Interviewer: What chemical problem does this site pose?

Designer: The target, a bacterial ankyrin repeat domain-containing protein, presents tryptophans and other nonpolar side chains among histidines, glycines and charged groups. A binder has to cover the greasy patches without paying too much to strip water from their polar neighbours. Every structure and binding effect discussed here is computed, not measured.

Interviewer: The target sequence is: MDPALAHEFVGVAHGDLDATRALYDKHPRLIHSTWDWGAGDWETALGGAAHMGRRDIAAFLLEKGARLDIFCAAMLGMRSVVEGVLGEFPDAINWHGPHGISLIRHAQAGGAGNDALVTYLESSAEARPATTTWAATAGF

The starting design, an 81-residue minibinder, is: MSEEEIRAIRKMVKEFVELAKEGDEMARTYYELFKDHIEAILEAESDEELEEAIEEARRVQGAGMLNDMKWFLERGRRKRQ

Structure prediction before any mutation:
Amino acid sequence: MDPALAHEFVGVAHGDLDATRALYDKHPRLIHSTWDWGAGDWETALGGAAHMGRRDIAAFLLEKGARLDIFCAAMLGMRSVVEGVLGEFPDAINWHGPHGISLIRHAQAGGAGNDALVTYLESSAEARPATTTWAATAGF
Amino acid sequence: MSEEEIRAIRKMVKEFVELAKEGDEMARTYYELFKDHIEAILEAESDEELEEAIEEARRVQGAGMLNDMKWFLERGRRKRQ
Repeated sequence: MDPALAHEFVGVAHGDLDATRALYDKHPRLIHSTWDWGAGDWETALGGAAHMGRRDIAAFLLEKGARLDIFCAAMLGMRSVVEGVLGEFPDAINWHGPHGISLIRHAQAGGAGNDALVTYLESSAEARPATTTWAATAGF
Repeated sequence: MSEEEIRAIRKMVKEFVELAKEGDEMARTYYELFKDHIEAILEAESDEELEEAIEEARRVQGAGMLNDMKWFLERGRRKRQ
């Protein structure tokens, strides 16, 4: 896979559905691509759509076989998925997505339909203060 | 980083903020997400403070914050031309 295509695909997935579709149509294998923005800050196209709150781009990517993760699940308001992960890994409340963006910020990005989920996550975060911050683990 | 590099980063961040003021959805969202770091970079009063703000942004938000912003700015510039 040409790294420049992976870079472009991950980039446009943040907000340009037409460009995302066009690149996928020409290169369907991009659906699994990931891009290192630097120093191990890896991001998939789905990851970019997720923290940008782009439900339309996320839906397209998922339809084409992108792999759901907890951050995209939070943005989409998939409460049972988010609660399932937290039930097995309570410290996931303090995990970070690309660019150090929290699980709560992903849920907020999904809009007002996620207000109950955001409240739930805020309560979970208060009950389990971070034991390792993104800054500490990303100590560049 | 050299003084030239850190000042180039601030210039890029200024241009990104101008996109946000023009109503670009991507730039506005990123400004909201990273506001404290963006403002620290823009408001630095010395090269030392500027370098510290850049290093803090990289430490907290990863290298992707600034590199992602740069990519979007450069792509937007191409489309406007």

How do the two meet?

Designer: The binder's second helix lies against target His14, His51, Met52 and Ile101. Its third reaches target Trp134 and Ala135, and its fourth runs across target Trp37 and the helix bearing His7, Glu8, Gly11 and Val12.

Interviewer: Binder Asp68, in the fourth helix, rests against target Trp37 and hydrogen-bonds to His99, with Glu43 nearby. What does Asp68→Val do?

Designer: This candidate is a far better predicted binder and becomes the running best. Valine keeps the Trp37 contact and gives up His99. Elsewhere, binder Leu33 gains target Ile101 and binder Trp71 gains target Val12, while binder Tyr30 and Phe72 lose some packing. Removing a negative charge beside Glu43 probably outweighs the lost hydrogen bond, and a nonpolar group suits the tryptophan ring.

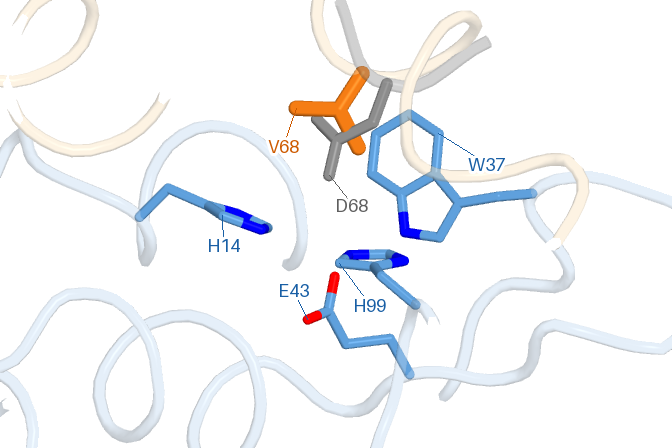
Asp68→Val, with the old side chain gray, the new one orange, and target His14, Trp37, Glu43 and His99 blue. Here and below, any dashes link polar atoms that lie close in one sampled model; the text goes by what most predictions agree on, which may be fewer bonds.

Interviewer: With Val68 carried forward, what about Arg59→Val? That third-helix arginine leans on target Ala135.

Designer: It scores below the running best. Valine only grazes target Thr133, Ala135 and Ala136, so it may be too short to replace the arginine's packing.

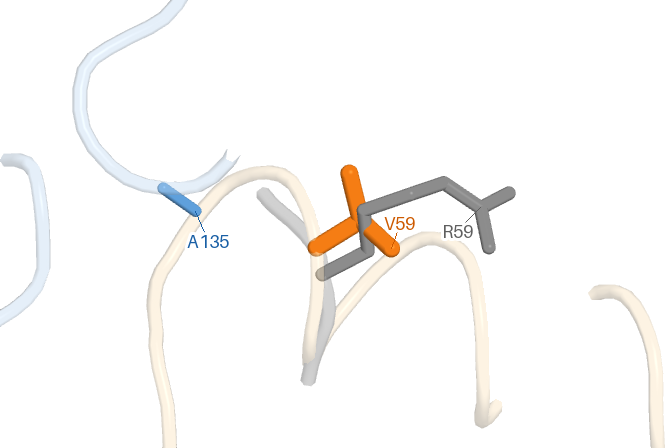
Arg59→Val beside target Ala135.

Interviewer: Binder Trp71, in the fourth helix, covers target His7, Glu8, Gly11, Val12 and Trp37. How does Trp71→Gly fare?

Designer: It is strongly disfavored by the calculation, and the binder can no longer be placed reliably on the target. The ring likely fills the space over Gly11, which has no side chain, and a glycine on the binder would leave that space empty. Glycine may also weaken the helix.

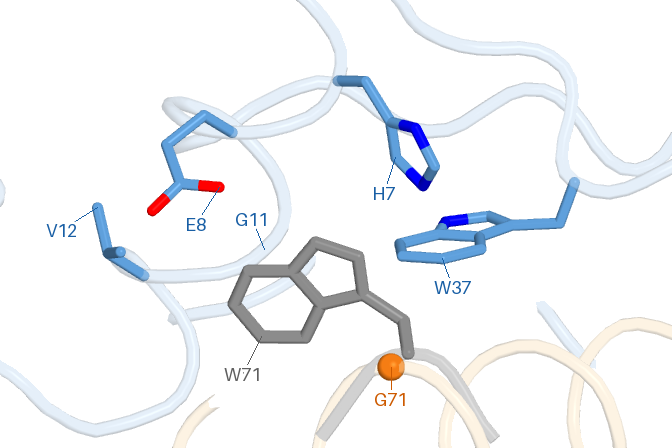
Trp71→Gly laid onto the earlier pose, with target His7, Glu8, Gly11, Val12 and Trp37.

Interviewer: Binder Val68 touches target Trp37. What happens with Val68→Ala?

Designer: The two score about level, and valine stays. Alanine still reaches Trp37, suggesting that a small nonpolar group is enough. Nearby, a backbone hydrogen bond from binder Gly64 to target Asp41 disappears, while one forms between binder Gln61 and target Gly100.

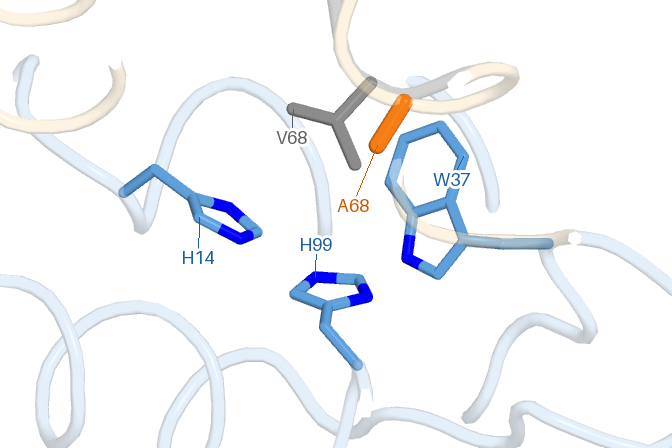
Val68→Ala among target His14, Trp37 and His99.

Interviewer: And Val68→Gln, at that same contact with target Trp37?

Designer: That gives a poorer predicted binder, even though glutamine keeps the contact and hydrogen-bonds to target His14, Glu43 and His99. Those bonds may not repay the cost of taking an amide out of water. This would fit both valine and alanine doing better here than glutamine or aspartate.

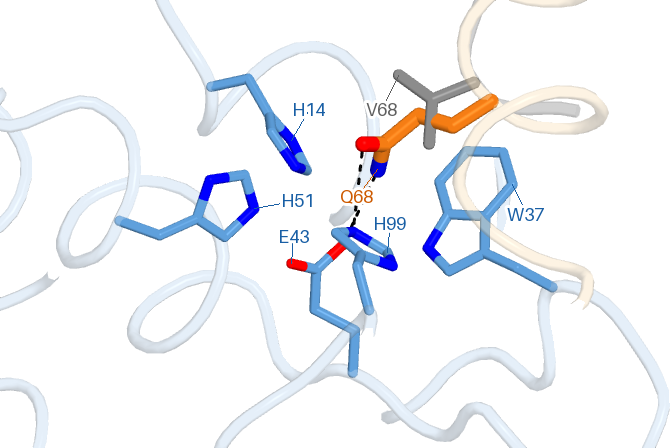
Val68→Gln with target His14, Trp37, Glu43, His51 and His99.

Interviewer: Binder Gly62 sits in the loop before the fourth helix, just brushing target Asp41 and Trp134. What comes of Gly62→Val?

Designer: It is computed to be highly unfavorable. Valine settles against Trp134, but binder Ala63 leaves target Gly38, and binder Arg75 loses target Glu8 and Val12. The loop may need a backbone shape that glycine adopts easily and larger residues resist.

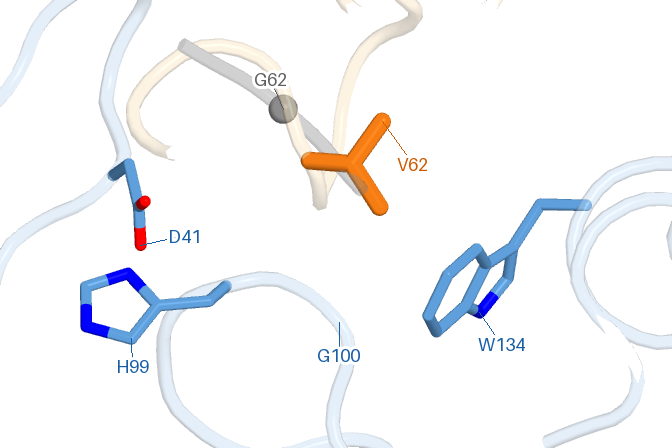
Gly62→Val near target Asp41, His99, Gly100 and Trp134.

Interviewer: How about Trp71→His, where the binder's tryptophan spans target Trp37 and the helix around Gly11?

Designer: This candidate scores below the running best. Histidine retains target His7, Glu8, Gly11 and Trp37 but misses Val12. Its smaller, more polar ring probably covers the patch less well.

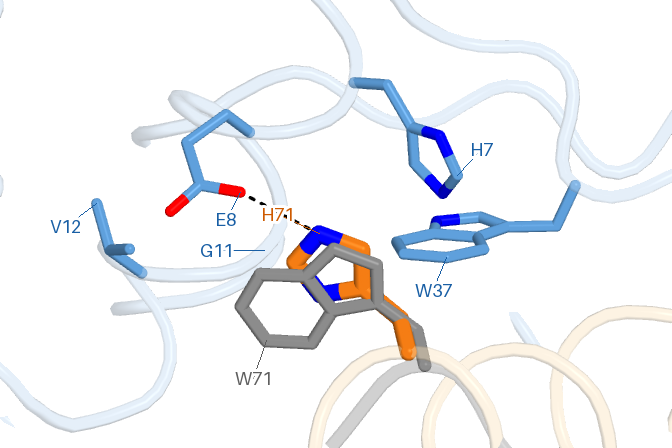
Trp71→His against target His7, Glu8, Gly11, Val12 and Trp37.

Interviewer: In the running best, third-helix Val60 has only glancing contact with target Gly100, Trp134 and Ala135. What does Val60→Leu give?

Designer: A poorer predicted binder. Leucine merely skims Trp134, while binder Ala63, Gly64 and Arg75 lose their links to target Gly38, Asp41 and Glu8, respectively. Other packing appears, so the binder may shift, but the leucine's own contacts don't explain the result.

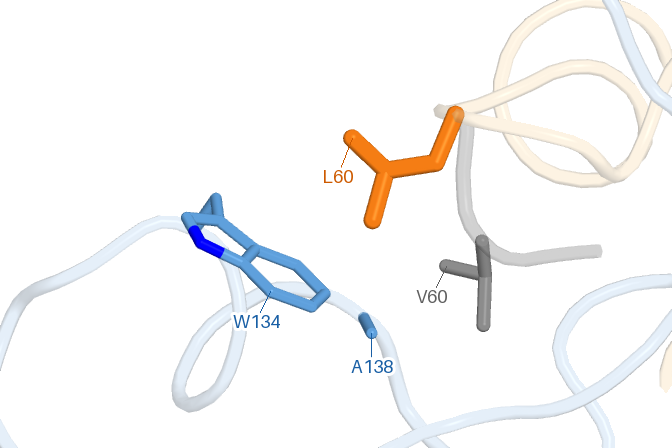
Val60→Leu near target Trp134 and Ala138, with the old binder laid onto the new pose.

Interviewer: What about Trp71→Arg, replacing the ring that lies over target Gly11, Val12 and Trp37, beside Glu8?

Designer: It scores far below the running best, and no dependable bound arrangement emerges. Arginine could in principle pair with Glu8, but a flexible, charged chain is presumably a poor substitute for a broad aromatic face.

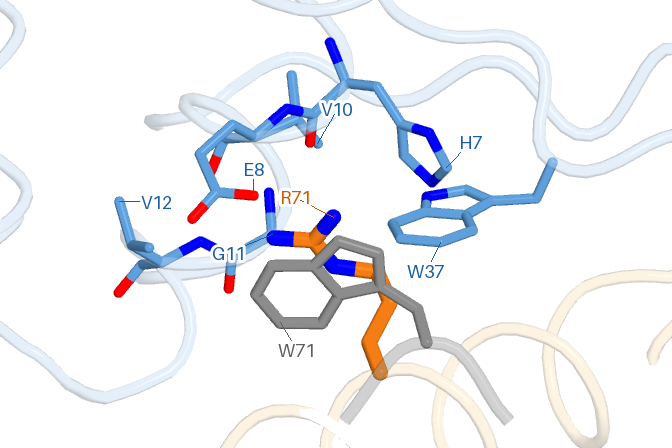
Trp71→Arg laid onto the earlier pose, with target His7, Glu8, Gly11, Val12 and Trp37.

Interviewer: Binder Arg7, in the first helix, makes no lasting contact with the target. What is the effect of Arg7→Glu?

Designer: It is computed to be roughly neutral, so arginine stays. Glutamate finds no steady partner either, which probably explains why reversing the charge matters so little.

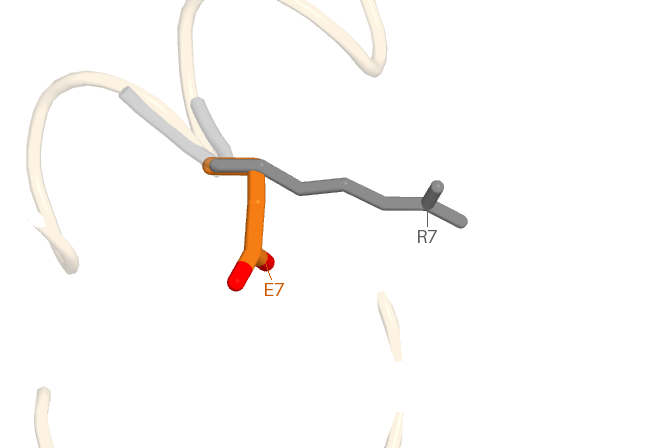
Arg7→Glu, with no target residue close enough to draw.

Interviewer: How does Gly62→Tyr fare, in the binder loop that skirts target Asp41 and Trp134?

Designer: It is a far poorer predicted binder. The ring makes only faint contact with target Gly38, Ala39 and Asp41. Binder Ala63 again loses target Gly38, although binder Lys79 gains a salt bridge to target Asp16. Two very different side chains both cost a great deal, which suggests the loop depends on glycine's small size or backbone freedom.

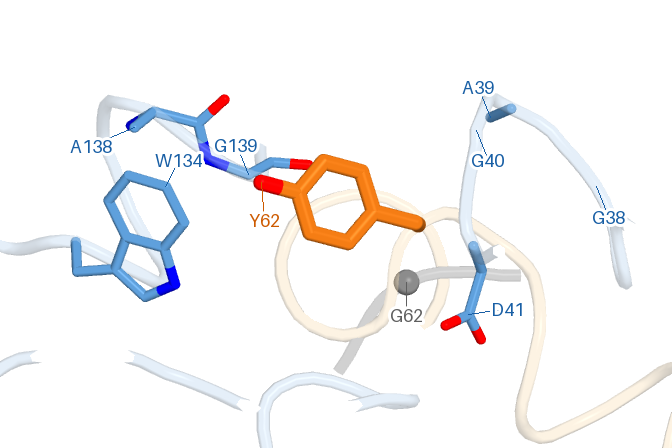
Gly62→Tyr near target Gly38, Ala39, Asp41 and Trp134.

Interviewer: Binder Arg75, in the fourth helix, forms salt bridges with target Glu8 and Asp16 and touches Val12. What does Arg75→Lys do?

Designer: It scores about the same and isn't kept. Lysine holds only the Glu8 bridge, and binder Arg78 loses its own bridge to that glutamate. These charge pairs may contribute little, or new contacts, such as binder Tyr30 with target His51, may compensate.

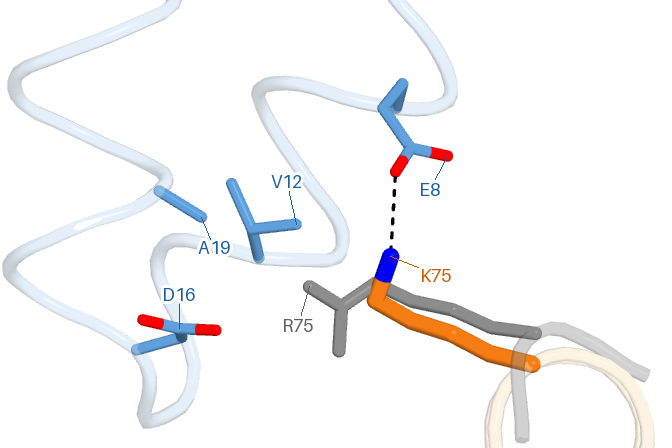
Arg75→Lys with target Glu8, Val12, Asp16 and Ala19.

Interviewer: On the binder's second helix, Phe34 lies against target His99 and Ile101. What happens with Phe34→Lys?

Designer: The calculation disfavors it. Lysine hydrogen-bonds to the backbone of His99 but gives up the ring's packing. Ile101 offers a charged group nothing to pair with, so the lost nonpolar contact is the likely cost.

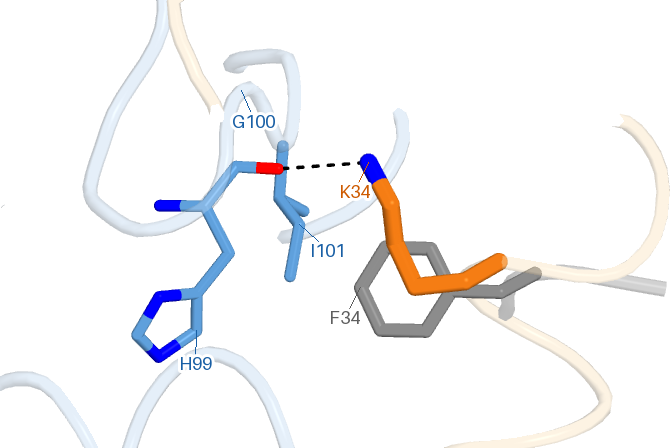
Phe34→Lys beside target His99, Gly100 and Ile101.

Interviewer: Its neighbour Leu33 also touches target Ile101, and makes a backbone hydrogen bond to target Arg105. What about Leu33→Asp?

Designer: That substitution is computed to be unfavorable. Aspartate forms a salt bridge with Arg105 but loses both earlier contacts. The charge pair apparently cannot replace them, and aspartate is also a weaker helix former than leucine.

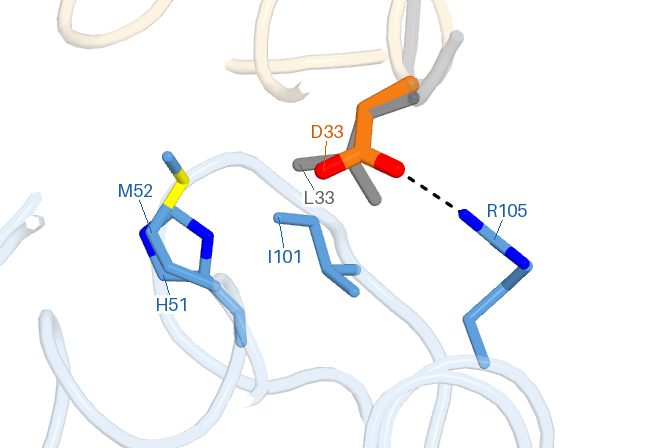
Leu33→Asp among target His51, Met52, Ile101 and Arg105.

Interviewer: And Leu33→Arg, starting from the same contacts with target Ile101 and Arg105?

Designer: It scores below the running best. Arginine keeps both contacts and adds hydrogen bonds to target His51, but brings its positive charge close to Arg105. Repulsion may contribute, though with either charge disfavored, the simpler inference is that this position prefers a nonpolar residue.

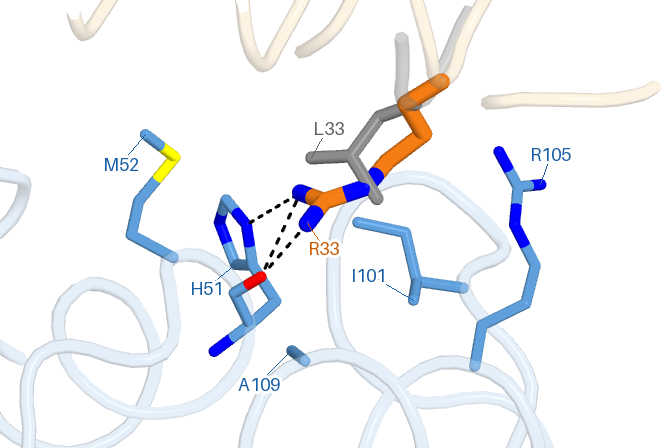
Leu33→Arg with target His51, Met52, Ile101, Arg105 and Ala109.

Interviewer: What does Arg75→Tyr do, given that the binder's arginine bridges target Glu8 and Asp16 and rests on Val12?

Designer: It is a better predicted binder and becomes the running best. Tyrosine lies against Val12 and Asp16 and hydrogen-bonds to the latter. Binder Met26, Tyr30 and Phe72 gain contacts with target Gly15, His51 and His14, respectively, while binder Leu33 slips off target Ile101. The ring probably covers Val12 better than arginine or lysine can, while still offering Asp16 a polar partner.

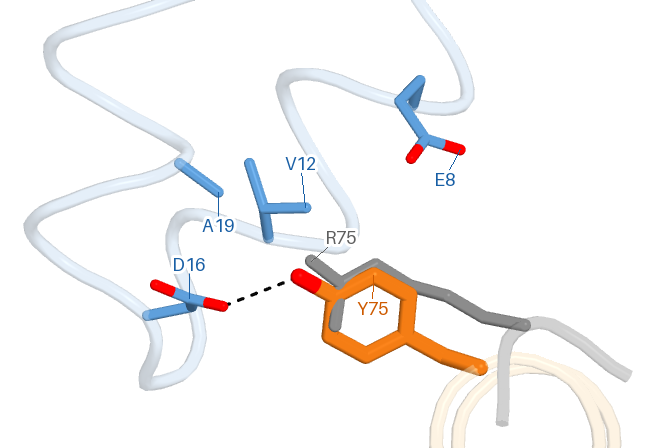
Arg75→Tyr with target Glu8, Val12, Asp16 and Ala19.

Interviewer: The binder now carries Val68 and Tyr75. How does Val60→Lys fare, where valine lightly brushes target Gly100, Trp134 and Ala135?

Designer: The calculation has no clear preference, so valine stays. Lysine grazes the same residues, and its charged tip may remain in water. Size alone therefore seems not to explain the earlier leucine result.

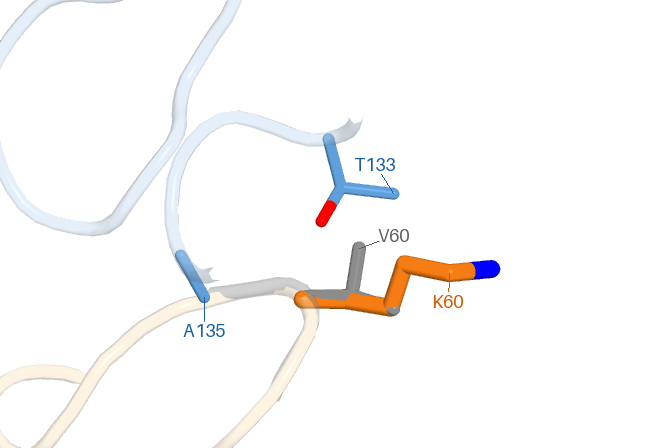
Val60→Lys near target Thr133 and Ala135.

Interviewer: Binder Trp71 still covers target His7, Glu8, Gly11, Val12 and Trp37. What comes of Trp71→Phe?

Designer: This candidate scores about level with the running best, and tryptophan is retained. Phenylalanine reaches all the same residues, though binder Met26 loses target Met52. Taken with glycine, histidine and arginine, this suggests that the patch wants a large, nonpolar aromatic ring, and that either of these will serve.

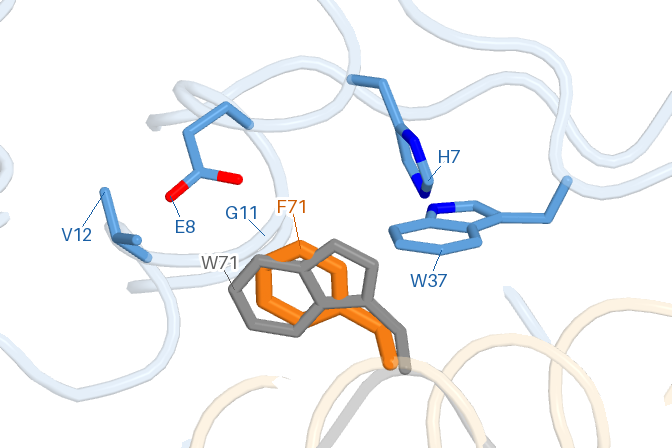
Trp71→Phe against target His7, Glu8, Gly11, Val12 and Trp37.

Interviewer: Binder Arg58, in the third helix, only just reaches target Ala135. What about Arg58→Lys?

Designer: Predicted binding is essentially unchanged, and arginine stays. Lysine has no consistent target contact, but it preserves the charge, and there is probably little here to lose.

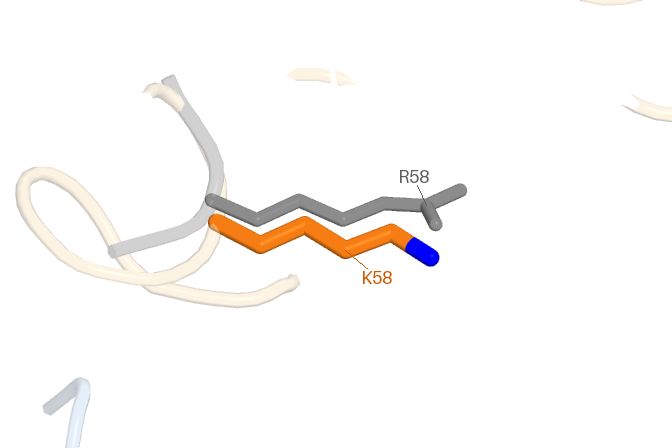
Arg58→Lys, with no target residue near enough to show.

Interviewer: Which design comes out best overall?

Designer: The one carrying Asp68→Val + Arg75→Tyr. It is a far better predicted binder than the start, and its interface is modelled with confidence.

Its sequence is: MSEEEIRAIRKMVKEFVELAKEGDEMARTYYELFKDHIEAILEAESDEELEEAIEEARRVQGAGMLNVMKWFLEYGRRKRQ

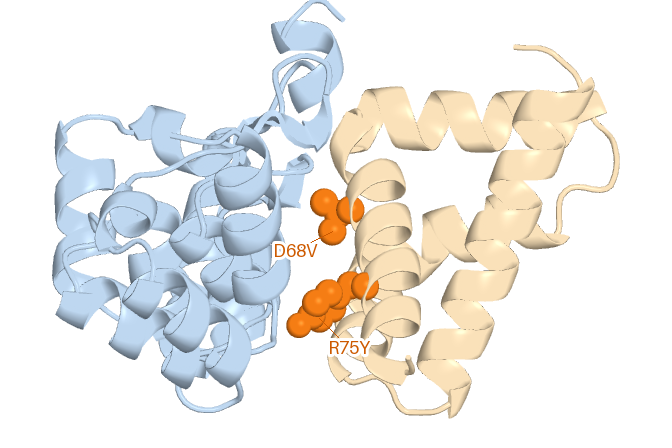
The whole final complex, with the target pale blue, the binder pale orange, and the Asp68→Val + Arg75→Tyr side chains as orange spheres.

Interviewer: So what does this target want from a binder?

Designer: The predictions favor a largely nonpolar face on the binder's fourth helix. That means valine or alanine at position 68 against target Trp37, tryptophan or phenylalanine at 71 over target Gly11, and tyrosine at 75 across target Val12 and Asp16. Around these, binder Gly64 and Asn67 hydrogen-bond to target Asp41 and Trp37, and binder Arg78 and Lys79 pair with target Glu8 and Asp16, though no substitution tests those links.

On the second helix, the predictions favor leucine at 33 and phenylalanine at 34, near target Ile101. Binder Met26, Thr29 and Tyr30, also untested, cover target Met52. In the loop, glycine is preferred at 62, and in the third helix arginine is preferred to valine at 59. Position 60 tolerates lysine but not leucine.

The changes to avoid are acidic or amide side chains at 68, tiny or polar ones at 71, charges at 33 or 34, and bulk at 62. On this surface, the calculation tends not to reward extra hydrogen bonds or salt bridges when they come from replacing a well-placed nonpolar side chain.